# Design review of a minibinder against Fc receptor-like protein 3

The target is an Ig-like C2-type domain of human Fc receptor-like protein 3: PVLTFRAPRAHTVVGDLLELHCESLRGSPPILYRFYHEDVTLGNSSAPSGGGASFNLSLTAEHSGNYSCDADNGLGAQHSHGVSLRVT

The starting design is a 91-residue helical minibinder: SSMSLKALLEKIAELIKNDKELVEKLREFIKKGDFKAFFETLLEIVKKNPEIKENAGIIEQIIEQDEDDPDVKANAREIAEVFIEFVDELN

The two are predicted to dock like this:
């Protein structure tokens, strides 16, 4: 799976609403997505019929760092590469 | 309001599938590991197309990532390679 961000601006600040989006580009639904910050679980997303899943954050300074996700369609979890976020 | 990453990539692929010169340029960026240039090229396409212009932020966030981080580079490579697969499937 791949993790991407959607934010109101390129350089995120405290108070911004951030959408973490995880999508298995080649996987078959249904898929359970889990989100991580610094390898600590943030939570699970719903198991959609397709199009990936999102996890929303209201940013604080503690949200800086590395994010990842995993995707599991029941055949074993696959983990994303990490992506970095800097909150100022 | 936001498209999935897959849907956005598929729409961009549809827009450029017949532009062989551009597709070859994008393949060269992957070969060189120049993912910033790759995604800047996709960003230009998104900004010029009113149907998908509001999704430019997805690409901008990929560009903002630190290219020197091996994990970030691997994530960018995976996205770029899938994009080229979508283009190839349309031809």

The site spans three stretches of the target: Val2 to Ala10, Glu23 to Arg26, and His81 to Ser84. Binder helix 4 lies against target Thr4, Phe5, Arg6 and Ala10, while helix 5 runs past target His81, Val2, Leu25 and Arg26. The start of binder helix 1 makes backbone hydrogen bonds to target Glu23.

All structures and binding outcomes here are computed, with no affinity measurements behind them. Each step is compared with the working design, the best one up to that point.

## Step 1: Gln61Glu

Binder Gln61, in helix 4, rests against target Phe5 and hydrogen-bonds to the backbone of Arg9 and Ala10. With glutamate here, computed binding goes down, and the edit is dropped.

Glu61 lies against target Arg6 instead, and binder Ile58, Ile62 and Glu64 lose their packing. A carboxylate cannot donate hydrogen bonds as the amide can, and its charge is probably costly beside target Phe5.

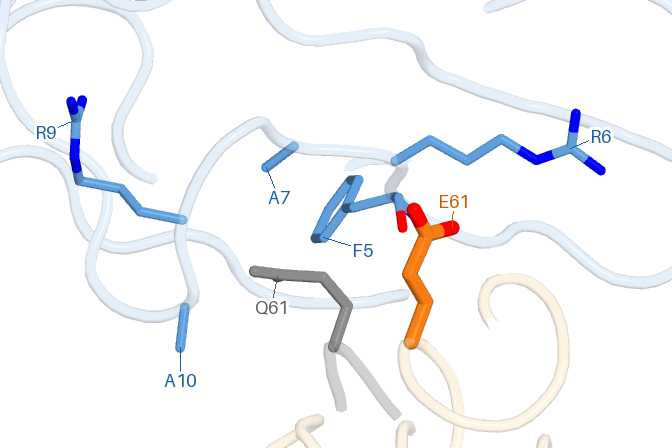
Gln61Glu near target Phe5, Arg6, Arg9 and Ala10, with the old side chain gray, the new one orange and target residues blue. In every panel, a dashed line is a polar contact in that particular model; the text goes by what most predictions agree on, which may be fewer bonds.

## Step 2: Gly57Glu

Glutamate replaces binder Gly57, a helix 4 residue that only grazes target Phe5. The variant comes out behind in the prediction and is set aside.

Glu57 brushes target Arg6 and Ala7 without forming a salt bridge, so it may bring a charge to the interface with little in return.

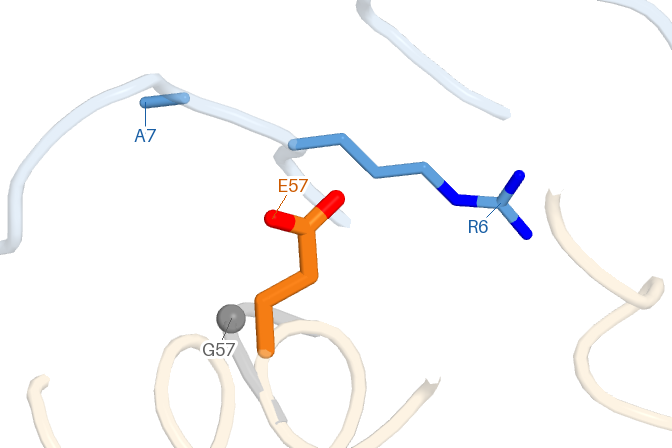
Gly57Glu beside target Arg6 and Ala7.

## Step 3: Val82Phe

Binder Val82, which sits against target Leu25 from helix 5, becomes phenylalanine. The modelled interaction gets stronger, and the edit enters the working design.

The ring reaches both Leu25 and Arg26 of the target, and binder Lys6 gains a hydrogen bond to the Leu25 backbone. A larger nonpolar side chain probably covers this patch more fully.

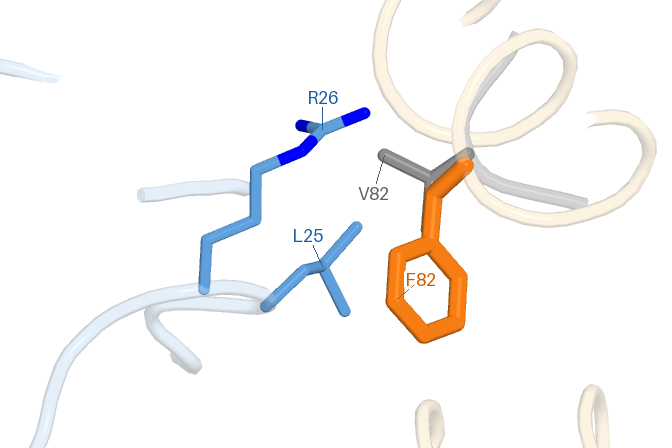
Val82Phe with target Leu25 and Arg26.

## Step 4: Gly57Ser and Ile58Glu

Two helix 4 neighbours change together: binder Gly57, now without a steady contact, and Ile58, which leans on target Arg6. The pair scores above the working design, and both edits are carried forward.

Glu58 forms a salt bridge with target Arg6 and a hydrogen bond to Thr4, while Ser57 skims target Phe5 to Ala7. Binder Ser1 gains a backbone hydrogen bond to target Arg6, and binder Gln61 reaches target Ala7. The charge pairing looks favorable, but neither edit can be credited alone.

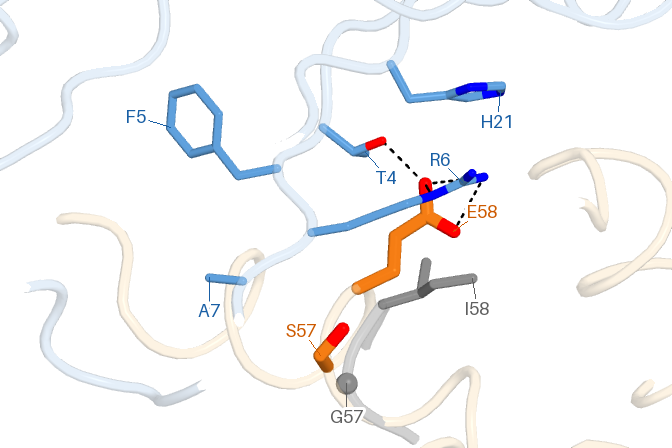
Gly57Ser and Ile58Glu near target Thr4, Phe5, Arg6 and Ala7.

## Step 5: Val72Ile and Ala74Leu

Both edits enlarge binder helix 5 residues: Val72, just within reach of target Gly82, and Ala74, which meets target His81. Computed binding goes down sharply, so neither is kept.

Ile72 contacts target Val83 and Leu74 stays on His81, but binder Glu58 loses its hold on target Thr4. The added bulk may shift the binder enough to disturb distant contacts.

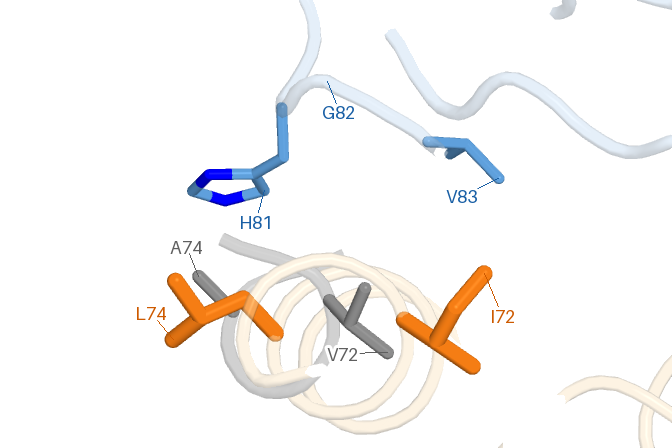
Val72Ile and Ala74Leu with target His81, Gly82 and Val83.

## Step 6: Ser1Leu and Glu58Asp

Binder Ser1, at the N-terminus, hydrogen-bonds through its backbone to target Arg6, and binder Glu58 engages target Thr4 and Arg6. With leucine and aspartate in their places, the design falls far behind in the prediction and is discarded.

The shorter Asp58 keeps the salt bridge but loses target Thr4, and Leu1 has no stable contact. Either change could be responsible.

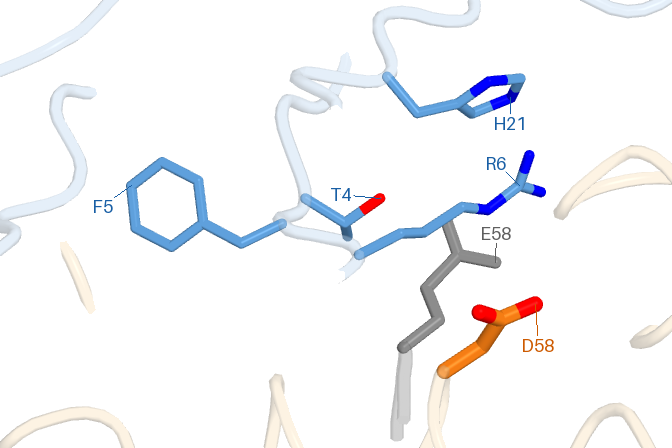
Glu58Asp near target Thr4, Phe5, Arg6 and His21.

## Step 7: Glu58Gly

This edit removes the binder side chain that bonds to target Thr4 and Arg6. Computed binding is about unchanged, and Glu58 stays.

Gly58 hardly reaches the target, but binder Ser57 settles against target Arg6 and binder Lys6 gains contacts with target Leu25. These may compensate, and the salt bridge appears dispensable.

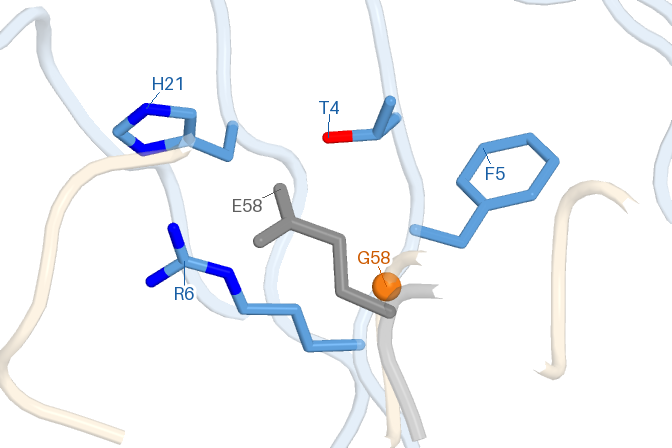
Glu58Gly beside target Thr4, Phe5 and Arg6.

## Step 8: Met3Asp and Gln65Glu

Two binder loop residues become acidic: Met3, whose backbone bonds to target Arg6, and Gln65, which hydrogen-bonds to the backbone of target Ser84. The modelled interaction gets much weaker, and the pair is dropped.

Asp3 retains the backbone bond, whereas Glu65 loses target Ser84 and lies against Val83. Placing a charge on that nonpolar side chain is a plausible cost, though Asp3 may contribute.

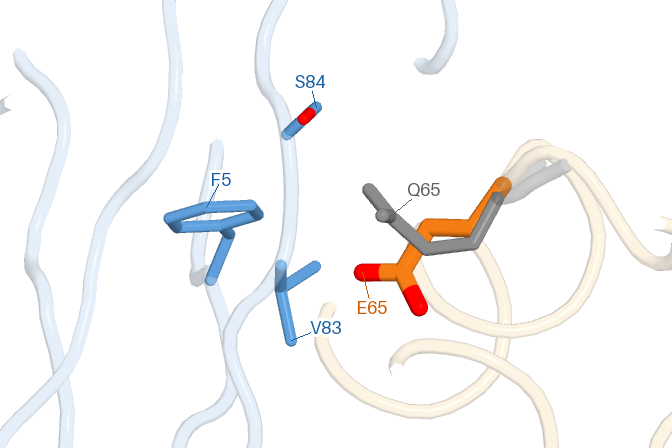
Gln65Glu with target Phe5, Val83 and Ser84.

## Step 9: Phe82His

Histidine replaces binder Phe82, which covers target Leu25 in the working design. The variant scores far below that design, so phenylalanine remains.

His82 still touches target Leu25, but its ring is smaller and more polar. Together with step 3, this suggests that the position rewards a broad hydrophobic surface.

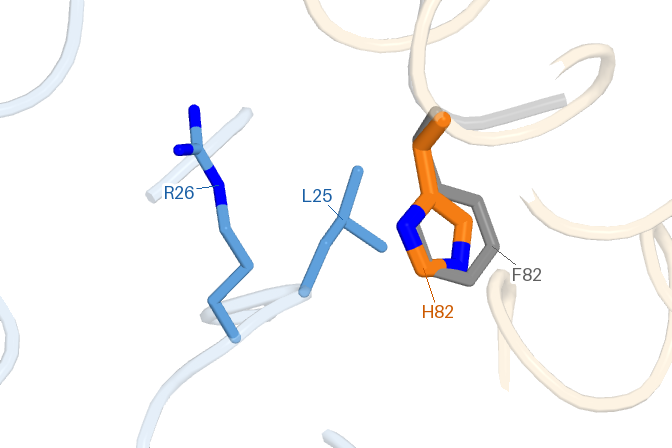
Phe82His next to target Leu25 and Arg26.

## Step 10: Glu81Leu and Glu85Ser

These edits remove two acids from binder helix 5: Glu81, in glancing contact with target Arg26, and Glu85, its salt-bridge partner. Computed binding goes down, and both glutamates are retained.

Leu81 finds no lasting contact and Ser85 scarcely reaches target Arg26. Less negative charge near the arginine is the likely cause, although the edits are not separated.

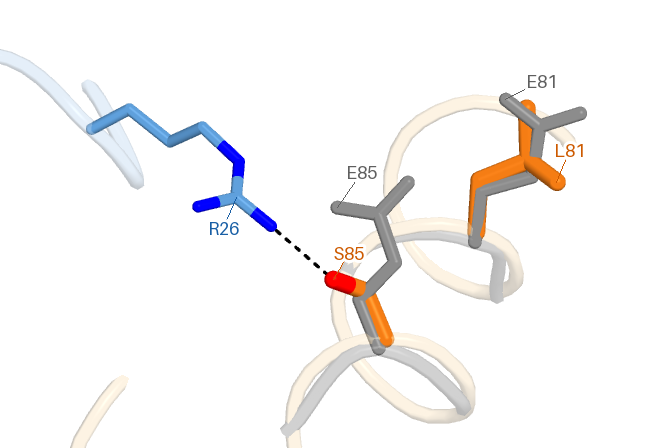
Glu81Leu and Glu85Ser around target Arg26.

## Step 11: Glu78Arg

Binder Glu78 lies against target Val2 from helix 5, and arginine reverses its charge. The result comes out behind in the prediction and is not kept.

The binder docks differently, with Arg78 against target Ser58 and Thr60 and hydrogen-bonded to the Ser58 backbone. A long cation may fit poorly at the original site, which includes target Arg26.

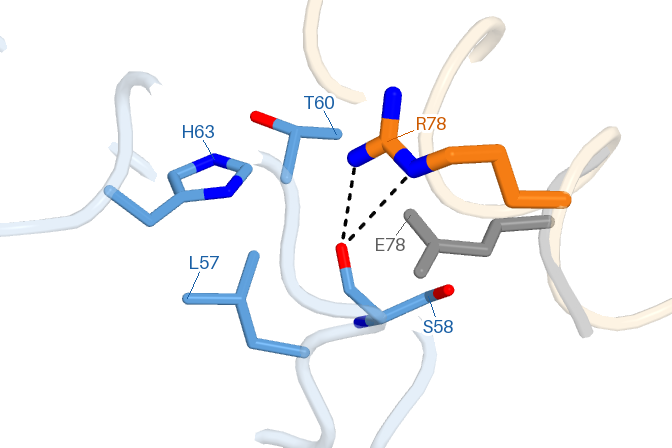
Glu78Arg near target Leu57, Ser58, Thr60 and His63, with the old binder laid onto the new pose.

## Step 12: Leu5Phe and Asn75Arg

Binder Leu5, in helix 1, makes backbone hydrogen bonds to target His21 and Glu23. Binder Asn75, in helix 5, bonds to the backbone of target Leu3 and touches Val83. Enlarging both makes the modelled interaction far weaker, and the working design stands.

Phe5 reaches target Val2 and Thr4 but loses the His21 bond, while Arg75 keeps its contacts and adds target His81. Binder Ser1 and Gln61 lose contacts, perhaps because the bulkier residues displace the binder.

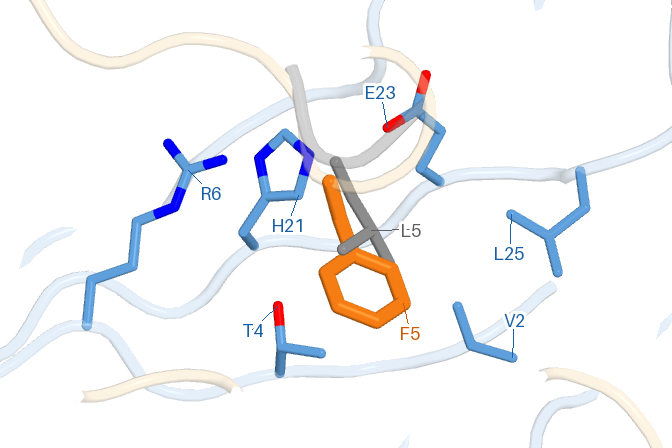
Leu5Phe among target Val2, Thr4, His21 and Glu23.

## Step 13: Gln61Met and Phe86Leu

Binder Gln61 touches target Phe5 and Ala7 and bonds to the Arg9 and Ala10 backbone, while binder Phe86, in helix 5, has no steady target contact. With methionine and leucine substituted, computed binding goes up. Both edits join the working design.

Met61 gives up the hydrogen bonds and nestles against target Phe5 and Ala10, and binder Ser57 now bonds to the backbone of target Ala7. A flexible nonpolar chain plausibly suits this patch. Leu86 stays off the target, but could matter through the binder's fold.

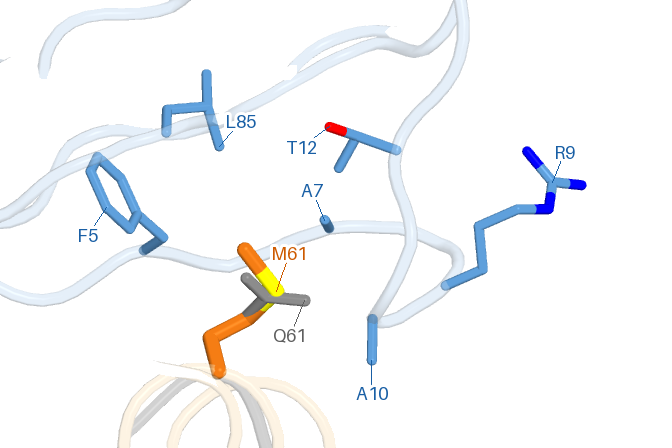
Gln61Met with target Phe5, Ala7, Arg9 and Ala10.

## Step 14: Lys6Arg and Ile79Trp

In helix 1, binder Lys6 makes a backbone hydrogen bond to target Glu23; in helix 5, binder Ile79 sits on target Val2. Changed to arginine and tryptophan, they score far below the working design and are rejected.

The prediction cannot place this binder reliably, so its contacts are unknown. Tryptophan may be too large beside target Val2, but that is conjecture.

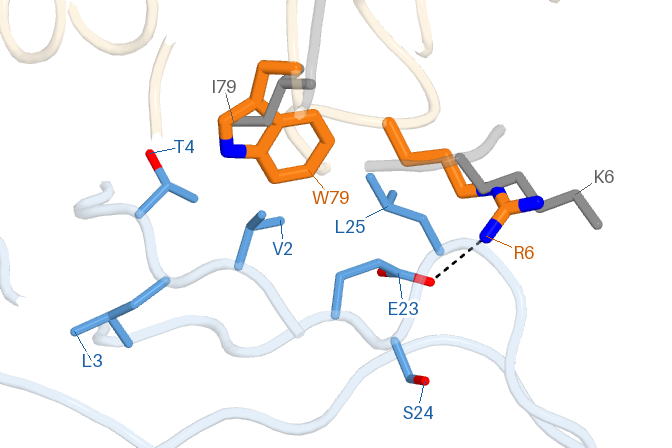
Lys6Arg and Ile79Trp near target Val2, Thr4, Glu23 and Leu25.

## Step 15: Glu58Met and Met61Phe

Methionine replaces binder Glu58, the partner of target Thr4 and Arg6, and phenylalanine replaces binder Met61 on target Phe5 and Ala10. Computed binding drops steeply, and neither edit is adopted.

Met58 lies against target Arg6 and His21, and Phe61 reaches as far as target Thr12, Leu18 and Leu85. However, binder Asn75 loses its bond to target Leu3, and binder Leu5 leaves target Leu25. Since step 7 tolerates losing the salt bridge, strain from the new side chains seems a likelier cause.

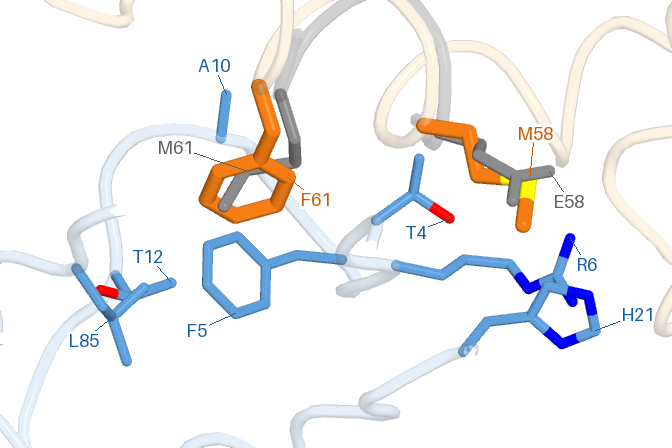
Glu58Met and Met61Phe among target Phe5, Arg6, Ala10, Thr12 and Leu85.

## Step 16: Ser1Val and Met3Ala

At the binder's N-terminus, Ser1 now only brushes target Arg6, while Met3 bonds to it through the backbone. The double edit comes out far behind in the prediction and is dropped.

No dependable binding arrangement emerges, and the old contacts do not explain so large a loss.

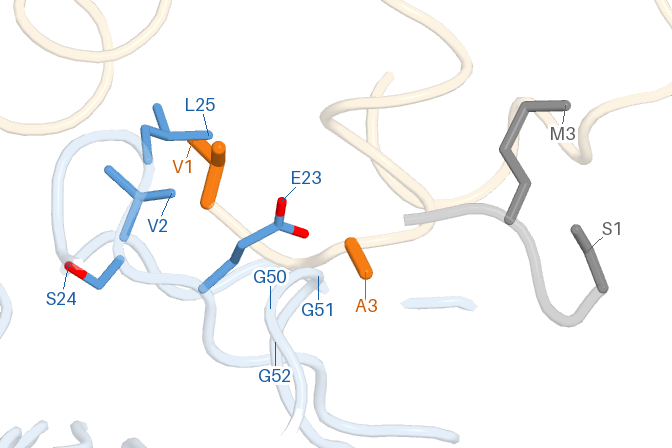
Ser1Val and Met3Ala laid onto the earlier design's pose, with target Val2, Glu23, Leu25 and Gly51.

## Step 17: Ala74His and Glu78Tyr

Rings replace binder Ala74, against target His81, and binder Glu78, against target Val2. The variant scores about level with the working design, which is left as it is.

His74 hydrogen-bonds to target His81, and Tyr78 spreads over target Pro1, Val2 and Leu25, bonding to the Leu25 backbone. Binder Asn75 loses target Leu3 and Val83, which may offset the gains.

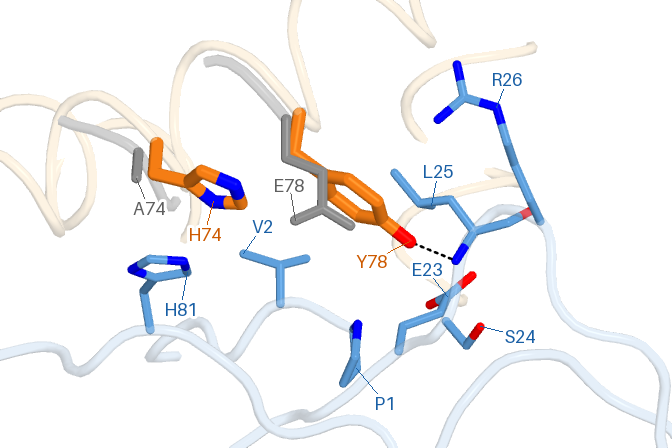
Ala74His and Glu78Tyr with target Pro1, Val2, Leu25 and His81.

## Step 18: Val72Ile

Binder Val72, at the fringe of target Gly82 and Val83, becomes isoleucine on its own. The modelled interaction holds about steady, and valine stays.

Ile72 is similarly peripheral. This points to Ala74Leu, or the combination, as the trouble in step 5, although the working design has changed since then.

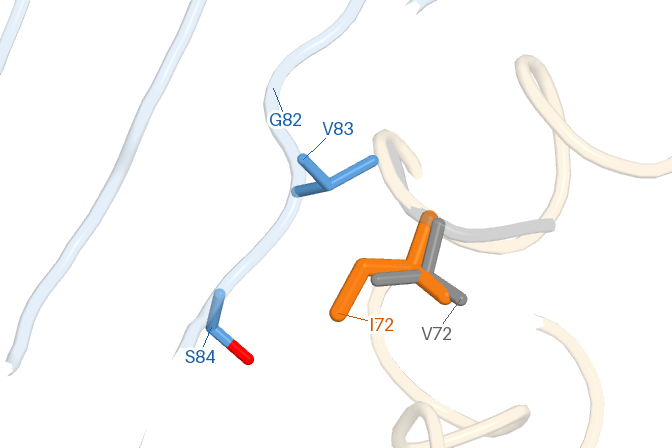
Val72Ile beside target Gly82, Val83 and Ser84.

## The final design

The best design dates from step 13 and carries Gly57Ser, Ile58Glu, Gln61Met, Val82Phe and Phe86Leu. It comes out far ahead of the start in the prediction, with a confidently modelled interface.

Its sequence is: SSMSLKALLEKIAELIKNDKELVEKLREFIKKGDFKAFFETLLEIVKKNPEIKENASEIEMIIEQDEDDPDVKANAREIAEFFIELVDELN

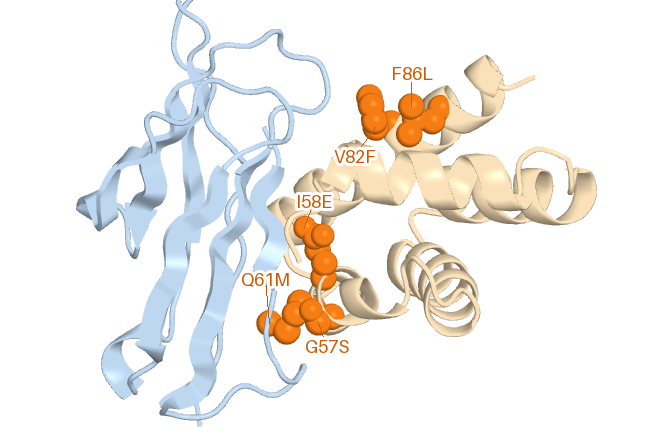
The final complex, with the target pale blue, the binder pale orange and side chains that differ from the start as orange spheres.

## What this target wants from a binder

On binder helix 5, the predictions favor a large hydrophobic ring at position 82, over target Leu25 and Arg26. Phenylalanine there is the only improvement traced to a single edit. They also favor keeping binder Glu81 and Glu85 near target Arg26. The best design holds target Val2 with Glu78 and Ile79, and the target Leu3 backbone with Asn75.

On helix 4, they favor an uncharged, flexible side chain at position 61, against target Phe5 and Ala10, with methionine part of an improving pair. Binder Ser57 and Glu58 help together, though glycine at 58 does about as well. Hydrogen bonds from the binder's N-terminal backbone to target Arg6 and Glu23, and from binder Gln65 to target Ser84, complete the interface.

The predictions disfavor glutamate at binder positions 57 and 61, arginine at 78 and histidine at 82. Paired edits also argue, less specifically, against altering the N-terminal residues, making 65 acidic, or adding bulk at 61, 75 and 79. Extra contacts at one position bring no predicted gain in several variants that lose contacts elsewhere, so each edit is best judged across the whole interface.